# Side-chain changes in a minibinder against UPF0125 protein BC443_14295

## The sequences and the site

Target, the Halomonadaceae UPF0125 protein BC443_14295 (possibly one domain of it): MTNVEVAFATPEHQIIVRLSLEPDMSARQAVMLADLPTRHSAWAGFDFATAPLGIFGERLRAPEDYSPLEGERIEVYRPLEIDPKQARRERAASVTSR

Starting minibinder, 82 residues: QIFSEEEVEKIIKSGVIDELYKQIREEHETPIQMSKEDVEELLKKGASLEEIIEALEEYGIEEFKKPIEDFSKAVEEVLKNQ

This is the structural model for those sequences.
């Protein structure tokens, strides 16, 4: 068994789930085992099956094929939805419309 | 200011993003919400330094403030010595 953590956070809630994995389990399998959709109501619709995964801030190239090492924290990243030009427009509009 | 393609390449190659994440990992238990690759993508999409800092704070939670401040200073130093 390999002891790992699965970490996920949104502005509303954060969690670190501690798991014991079979040695051949992948990082993706660990995330699915953590059962994150049931841990906060807002997370039920999040696609944990395809979300980017990483360790120590670096994305895993093949999270379905990587078996985590003892003590590693698997991070589930939210999709990058920031568009700098759009963010500037929205910030200007928010100030005006308040 | 929006960074040029040359400046983006210089920032990415300098290791300042790697140092930011090293400090975050060493100093904080809070889950990381945004990868190094996300920061690089923002730079390539034309984000200003201020916009990258805002994203890091939103996605990295306020407790990462000191590492983010150090990153901001390091970026400015890398580009100042061009």
């Amino acid at each position: 068994m390999t002891n790992v953590e699965v970490a996920f956070a949104t502005p509303e809630h954060q969690i670190i789930v501690r798991l014991s994995l079979e040695p051949d389990m992948s990082a993706r399998q660990a995330v699915m085992l953590a059962d994150l959709p049931t841990r906060h109501s807002a997370w039920a619709g999040f696609d944990f099956a395809t979300a980017p995964l990483g360790i120590f801030g670096e994305r895993l190239r093949a999270p379905e094929d990587y078996s985590p090492l003892e003590g590693e924290r698997i991070e589930v990243y939210r999709p990058l939805e920031i568009d700098p030009k759009q963010a500037r427009r929205e910030r200007a509009a928010s100030v005006t419309s308040r | 200011q929006i960074f040029s393609e040359e400046e983006v390449e210089k920032i990415i190659k300098s290791g300042v993003i790697d140092e930011l994440y090293k400090q975050i990992r060493e100093e904080h238990e809070t889950p990381i919400q945004m990868s190094k690759e996300d920061v690089e993508e923002l730079l390539k999409k034309g984000a200003s330094l201020e916009e990258i800092i805002e994203a890091l704070e939103e996605y990295g939670i306020e407790e990462f403030k000191k590492p983010i401040e150090d990153f901001s200073k390091a970026v400015e130093e890398v580009l100042k010595n061009q």

The site combines target strand residues (Ala7, Ala9, Gln14, Ile16, Arg73 and Glu75), the Phe56–Arg59 loop, the Tyr77–Ile82 loop and the helix bearing Pro84 and Arg88. In the starting design, the binder's central loop, residues 29–35, lies across the strands. Binder helix 2 and the start of helix 3 meet the Phe56–Arg59 loop, while the rest of helix 3 and helix 4 face the target's C-terminal region.

All structures and shifts in binding described here are computed, and none has been checked by experiment. Each candidate is made from, and compared with, the best design so far, called the incumbent. All changes are in the binder.

## Helix 2, the central loop and the rim at target Gln14

With p.Tyr21Arg, predicted affinity falls sharply. In the incumbent, Tyr21 of binder helix 2 rests against target Gly57, where the absence of a side chain lets a flat ring approach the backbone. The candidate cannot be placed reliably on the target, so its contacts are unknown. A flexible, charged side chain is plausibly a poor substitute for the ring.

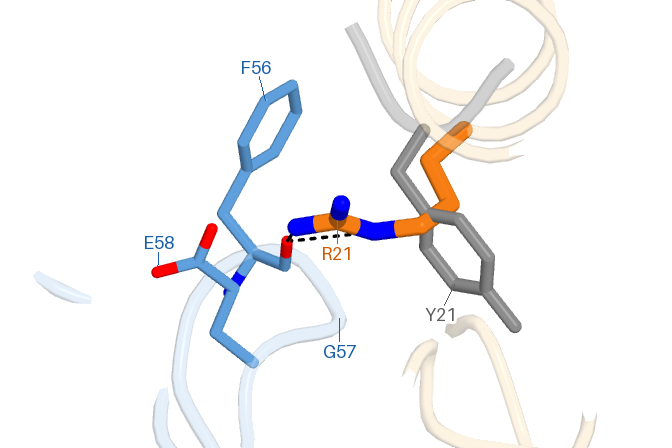
The site of p.Tyr21Arg, with the old side chain in gray, the new one in orange, and target Phe56, Gly57 and Glu58 in blue. Throughout, dashed lines are the polar contacts of just the one model drawn; the text follows the consensus of the predictions, so the two can differ.

The change p.Ile61Gln leaves predicted binding essentially unchanged. Binder Ile61, in a loop after helix 4, only grazes target Gln14, whereas glutamine forms a hydrogen bond with it. Such a bond may do little more than replace those that both amides would make with water. The starting design remains the incumbent.

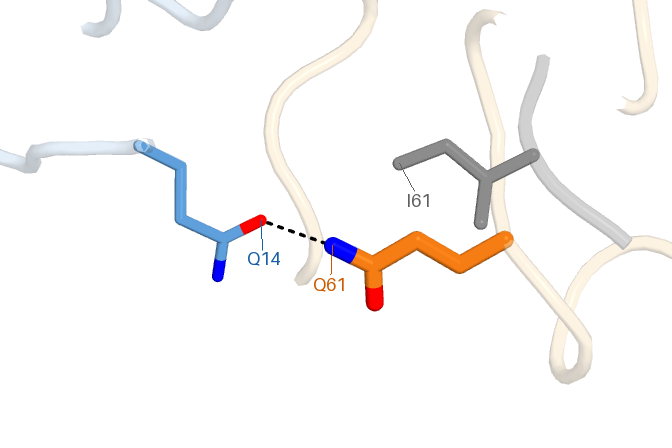
Binder p.Ile61Gln beside target Gln14.

For p.Ile32Leu, the predicted effect is neutral, and the change is not kept. Either isomer at this central loop position lies against target Glu75, although neighboring binder Pro31 loses its contact with target Ala9. In this setting, the position of the side-chain branch appears to matter little.

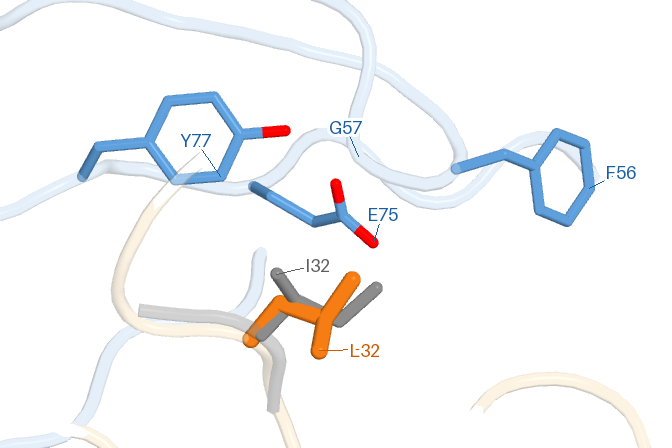
Binder p.Ile32Leu with target Phe56, Gly57, Glu75 and Tyr77.

At the same position, p.Ile32Ser is predicted to destabilize the complex severely. Isoleucine sits against target Glu75, but the serine candidate yields no dependable bound arrangement. Since leucine is tolerated and a small polar residue is not, the position probably needs nonpolar bulk, either to cover the target or to support the loop.

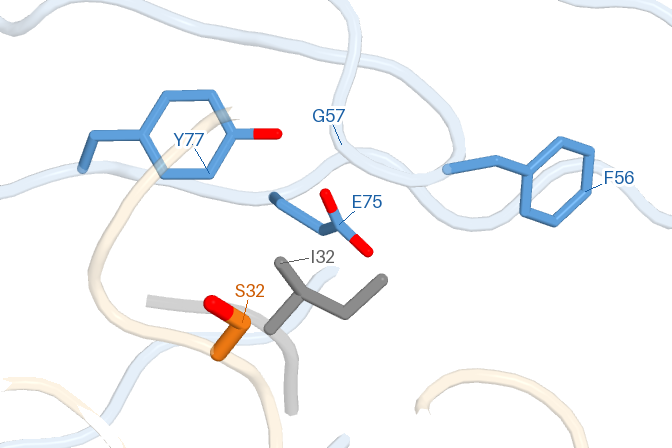
Binder p.Ile32Ser with target Phe56, Gly57, Glu75 and Tyr77.

The p.Tyr21Met candidate underperforms the incumbent in silico. It gives up the ring that covers target Gly57, and its placement is too uncertain to assign new contacts. Methionine costs less than arginine does, which suggests that nonpolar character helps here but does not replace the broad, rigid face of tyrosine.

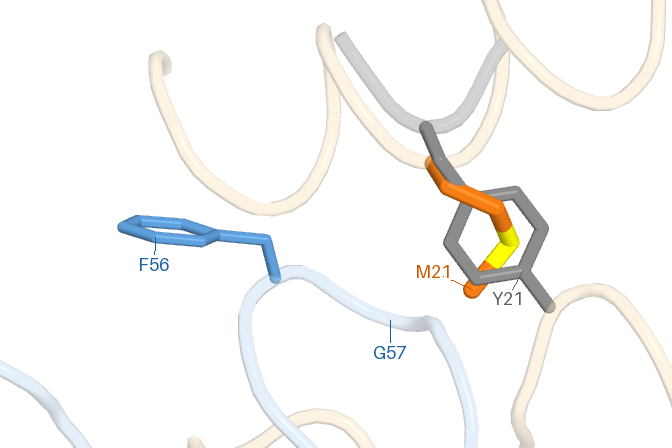
Binder p.Tyr21Met near target Phe56 and Gly57.

Predicted affinity holds about level with p.Glu29Gly. Binder Glu29 forms a hydrogen bond to target Arg73 through its backbone, and glycine preserves it. A main-chain interaction needs no particular side chain, which may explain the tolerance. The incumbent keeps its glutamate.

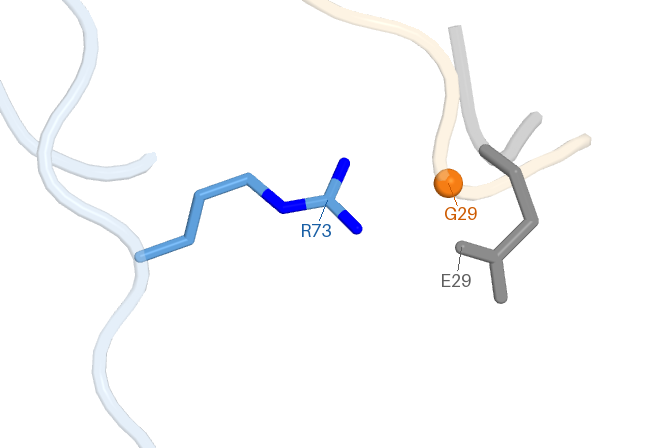
Binder p.Glu29Gly next to target Arg73.

With p.Thr30Ile, predicted affinity rises, and the candidate becomes the incumbent. Binder Thr30 makes only glancing contact with target Gln14 and Arg73, whereas isoleucine settles against Gln14. Binder Pro31 trades target Ala9, Gln14 and Ile16 for Glu75. Target Arg78 also gains hydrogen bonds from the backbones of binder Gln33 and binder Glu58, the former joining main chain to main chain. Isoleucine keeps the β-branch of threonine while adding nonpolar surface, and the benefit may come from both its own contact and the reseated loop.

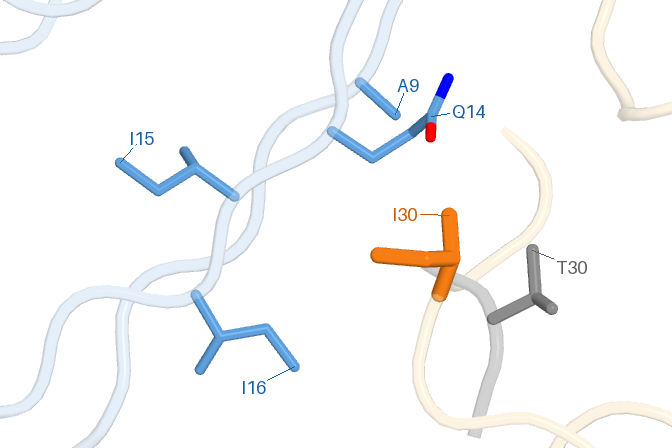
Binder p.Thr30Ile among target Ala9, Gln14, Ile15 and Ile16.

## Contacts along target Arg78 to Arg91

Predicted binding is reduced by p.Leu42Ile. Leu42, in binder helix 3, spans a nonpolar patch formed by target Leu80, Ile82 and Pro84, and isoleucine no longer reaches Pro84. Binder Tyr59 also leaves target Leu80, and binder Glu58 loses its backbone bond to target Arg78. New contacts in the central loop evidently do not compensate. The β-branched isomer probably fits the patch less well, and it is generally less favorable in a helix.

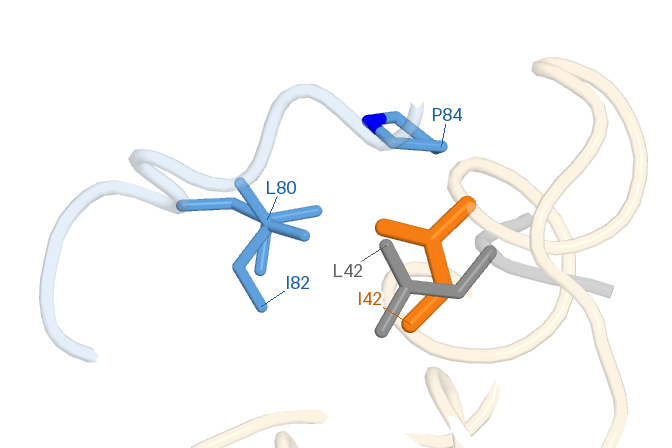
Binder p.Leu42Ile facing target Leu80, Ile82 and Pro84.

For p.Tyr21Asp + p.Gln33Ile, the predicted effect is strongly negative. Aspartate only skims target Phe56 and Gly57, in place of the ring contact with Gly57. Binder Gln33 lies against target Ala9 and Arg78 and pairs with the Arg78 backbone, while isoleucine makes merely marginal contact there. The binder shifts, losing hydrogen bonds to target Arg73 and Arg59 and the contact of its Lys45 with target Pro84. Earlier results make the loss of Tyr21 a likely contributor, but the two changes cannot be separated.

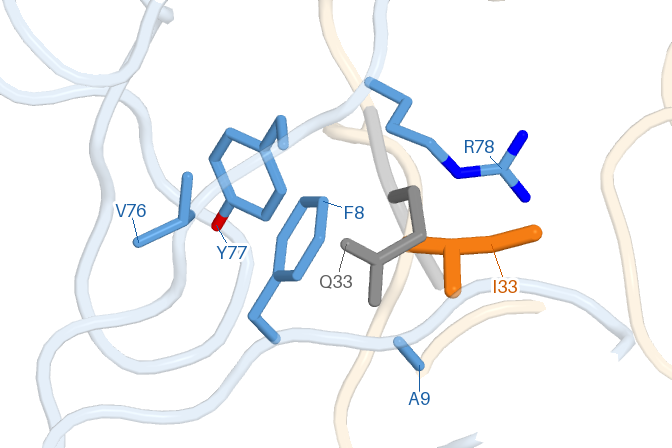
Binder p.Gln33Ile with target Phe8, Ala9, Val76, Tyr77 and Arg78.

The single change p.Gln33Leu lowers predicted affinity. Leucine still meets target Ala9 but loses both the packing and the backbone pairing with target Arg78. Nearby, binder Glu29, Ile30 and Lys36 lose interactions with target Arg73, Gln14 and Gly57, respectively. A branched side chain may prevent the loop from lying as closely as it does with unbranched glutamine.

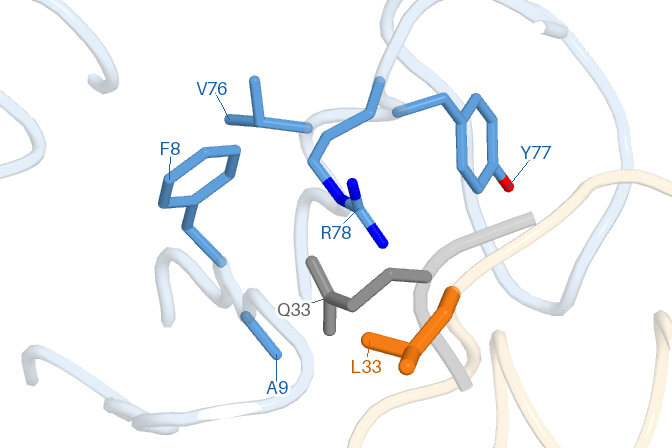
Binder p.Gln33Leu with target Phe8, Ala9, Val76, Tyr77 and Arg78.

The charge reversal p.Glu51Arg is predicted to destabilize the complex. Glu51, in binder helix 4, forms salt bridges with target Arg88 and Arg91. Arginine forms neither and lies instead against target Ile82, which binder Leu42 no longer contacts, while central loop contacts also rearrange. The simplest reading is that this basic part of the target favors an acidic partner. The incumbent still carries only p.Thr30Ile.

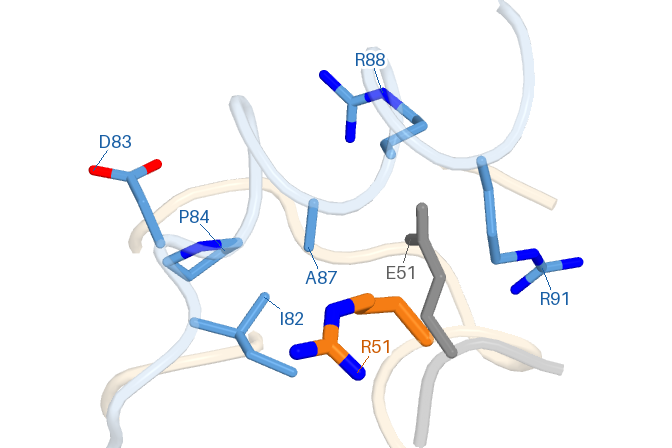
Binder p.Glu51Arg near target Ile82, Pro84, Arg88 and Arg91.

## The binder loops beside the target strands

Tried again, now alongside Ile30, p.Ile32Leu outperforms the incumbent in silico and is carried forward. Both the old and new side chains merely brush target Tyr77, so the contacts do not explain the gain. The same change is neutral in the starting design, which suggests that its value depends on the surrounding loop.

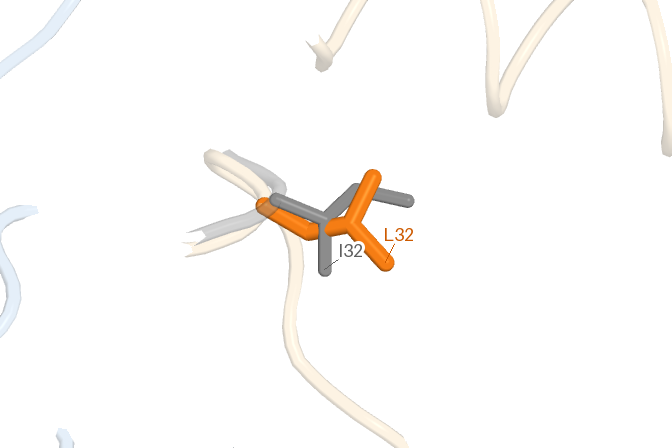
Binder p.Ile32Leu, with no target residue near enough to be drawn.

When p.Ile61Gln is added to the design carrying Ile30 and Leu32, predicted binding is improved, and the candidate takes over as incumbent. Here isoleucine and glutamine both rest against target Gln14, so no new contact accounts for the result. An amide may suit this polar neighbor better, but given the earlier neutral outcome, any such advantage seems to require the altered central loop.

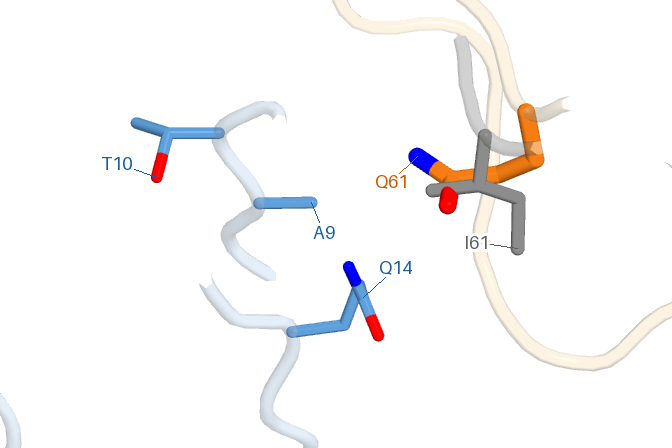
Binder p.Ile61Gln with target Ala9, Thr10 and Gln14.

The pair p.Gln1Ser + p.Gln33Met is predicted to stabilize the complex, and both changes are kept. Binder residue 1 has no persistent contact with the target in either form. At position 33, methionine gives up glutamine's hydrogen bond to the backbone of target Ala9, but it lies against Phe8 as well as Ala9 and retains the main-chain pairing with target Arg78. Being unbranched like glutamine, it may add nonpolar contact without the disturbance seen with leucine. The contacts point toward position 33, although no candidate isolates either change.

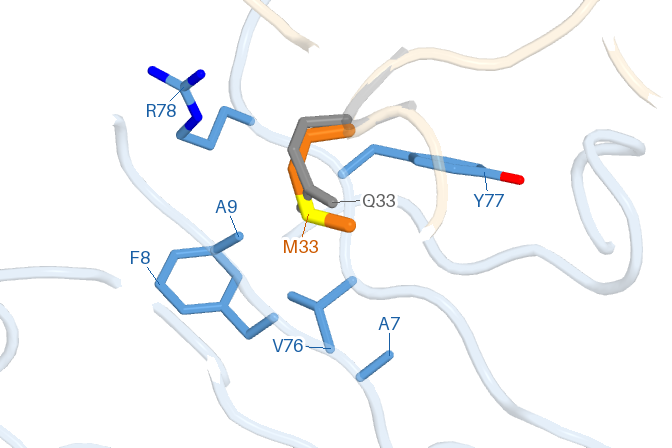
Binder p.Gln33Met among target Ala7, Phe8, Ala9, Val76, Tyr77 and Arg78.

## Helix 3 and the adjoining central loop

With p.Glu41Tyr, predicted binding is about unchanged. Glu41, in binder helix 3, forms a salt bridge with target Arg59, whereas tyrosine leans on target Leu80. The candidate appears to exchange a charge pair for a nonpolar contact of similar worth, and the incumbent stands.

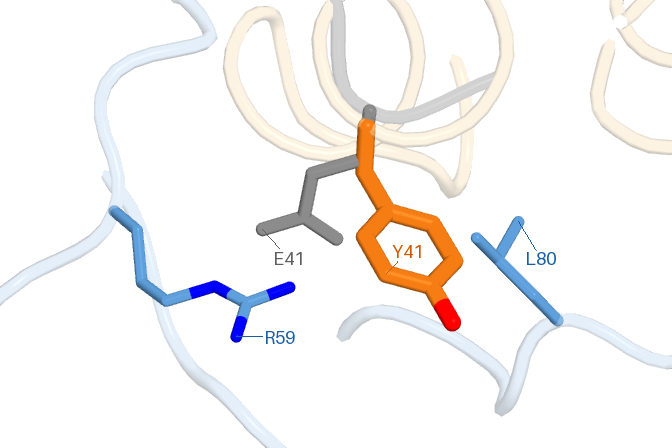
Binder p.Glu41Tyr beside target Arg59 and Leu80.

Predicted affinity falls steeply with p.Met33Leu + p.Met34Phe. Leu33 keeps the contact with target Ala9 and, this time, the backbone pairing with target Arg78, but it does not reach Phe8. Binder Met34 lightly touches target Tyr77 and Leu80, while phenylalanine presses on Leu80. Binder Glu58 loses its backbone bond to target Arg78. Leucine at position 33 is already unfavorable in an earlier candidate, and a rigid ring next to it may crowd the loop, but the share of each change is unknown.

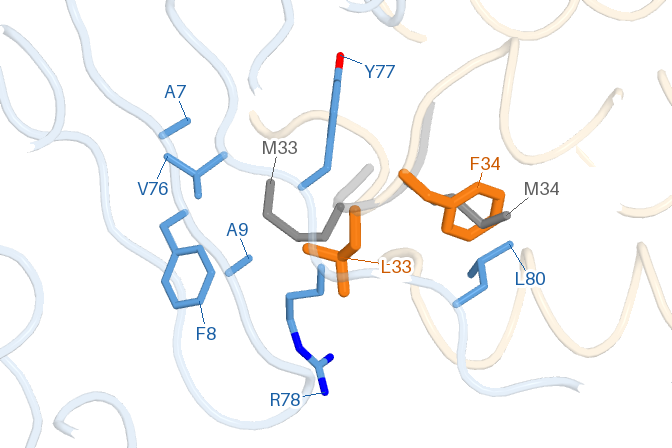
Binder p.Met33Leu + p.Met34Phe with target Phe8, Ala9, Tyr77, Arg78 and Leu80.

The predicted effect of p.Ile30Phe is negative. Binder Ile30 sits on target Gln14 and Ile16, whereas the ring spreads over Ala7 to Ala9 and Gln14 to Ile16. Binder Pro31 and Met33 gain contacts too. However, binder Gln61 loses target Gln14, and binder Asp18 comes close to the similarly charged target Glu58. These costs may outweigh the wider coverage. With isoleucine ahead of both threonine and phenylalanine, the position seems to prefer a medium-sized nonpolar residue.

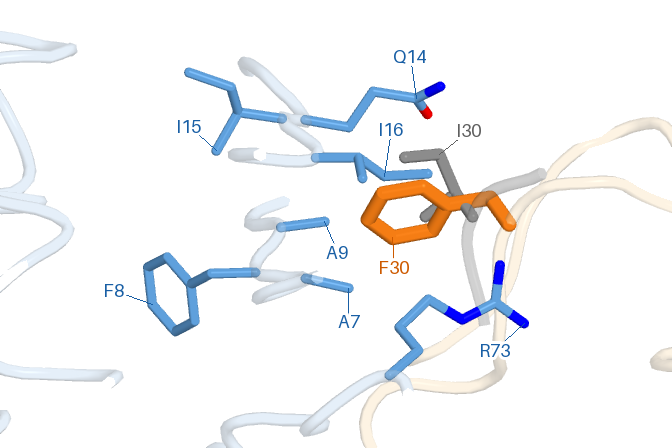
Binder p.Ile30Phe with target Ala7 to Ala9 and Gln14 to Ile16.

The p.Ser35Trp candidate underperforms by a wide margin in silico. Binder Ser35, just before helix 3, forms a hydrogen bond with target Arg59 and tucks against Tyr77. Tryptophan touches both but loses that bond, and the binder moves. New interactions appear with target Glu75 and Leu80, while binder Tyr21, Arg25 and Glu29 come away from target Gly57, Phe56 and Ile16, respectively. The indole is probably too large for this space and acts as a wedge.

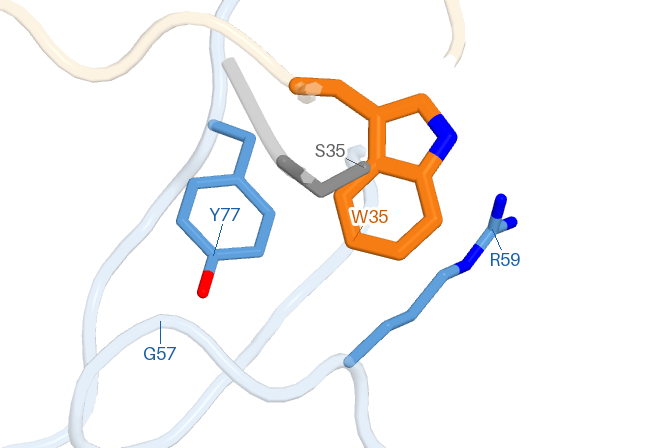
Binder p.Ser35Trp near target Gly57, Arg59 and Tyr77.

With p.Leu32Ile + p.Glu37Arg, predicted binding is greatly reduced. Binder residue 32 remains in faint contact with target Tyr77. Binder Glu37 lies along target Arg59 and forms a hydrogen bond to its backbone, whereas arginine stays in contact but loses the bond and brings two positive charges together. Binder Asp38 and Tyr59 also part from target Leu80 and Pro79, respectively. Repulsion is a likely cause, but the candidate also undoes a favorable change at position 32, so the loss cannot be assigned to Arg37 alone.

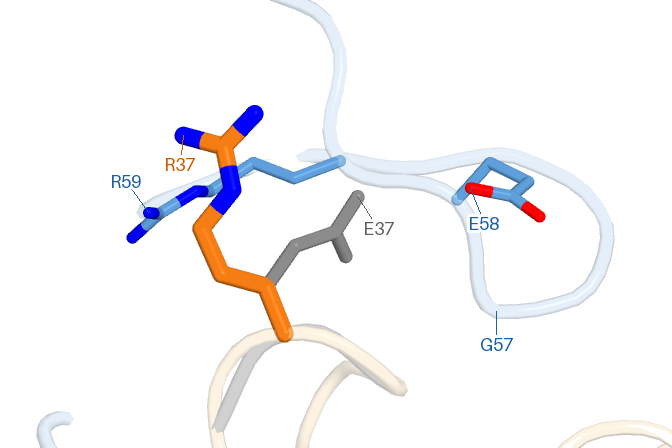
Binder p.Glu37Arg facing target Gly57, Glu58 and Arg59.

## The whole interface

The best design overall is the last incumbent, p.Gln1Ser + p.Thr30Ile + p.Ile32Leu + p.Gln33Met + p.Ile61Gln. It far outperforms the starting design in silico, and its interface is predicted with confidence.

Final sequence: SIFSEEEVEKIIKSGVIDELYKQIREEHEIPLMMSKEDVEELLKKGASLEEIIEALEEYGQEEFKKPIEDFSKAVEEVLKNQ

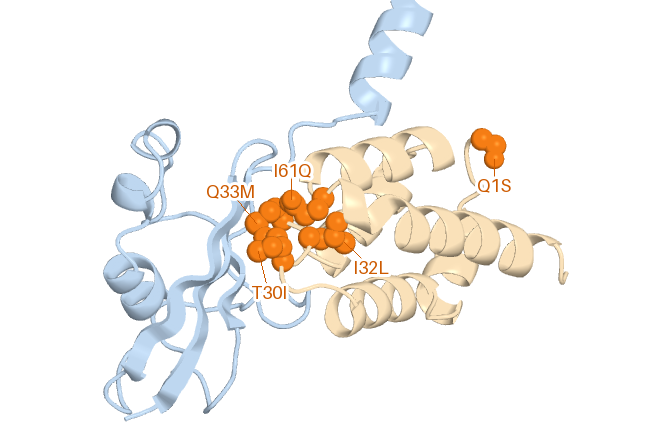
The final complex, with the target in pale blue, the binder in pale orange and the side chains that differ from the start as orange spheres.

The predictions favor a central loop that lies closely along the target strands, with backbone hydrogen bonds to target Arg73 and Arg78. Within the binder loop, they favor a medium-sized nonpolar residue at position 30, leucine at 32, an unbranched side chain such as methionine at 33, and a small hydrogen-bonding residue at 35. Outside it, they favor tyrosine at binder position 21 over target Gly57, and leucine at 42 on target Leu80 and Ile82. Glutamine at binder position 61, which forms a hydrogen bond with target Gln14 in the final model, shows a predicted benefit only once the central loop has changed.

Around the target's arginines, the predictions favor acidic partners. Binder Glu37, Asp38 and Glu41 gather at target Arg59, binder Glu51 pairs with target Arg88, and binder Glu58 pairs with target Arg78. The evidence is most direct for Glu51. Binder Glu29 and Glu41 each tolerate the replacement tried, while Lys36, Asp38, Glu58 and Tyr59 make modelled contacts but are never varied.

The predictions disfavor replacing binder Tyr21, placing a small polar residue at 32, branching at 33 or β-branching at 42. They also disfavor large rings at 30 and 35, and possibly at 34, and positive charge at 51 and probably at 37. Across these candidates, added contact does not by itself raise predicted affinity, and the favored side chains are those that fit while leaving the binder seated on the target.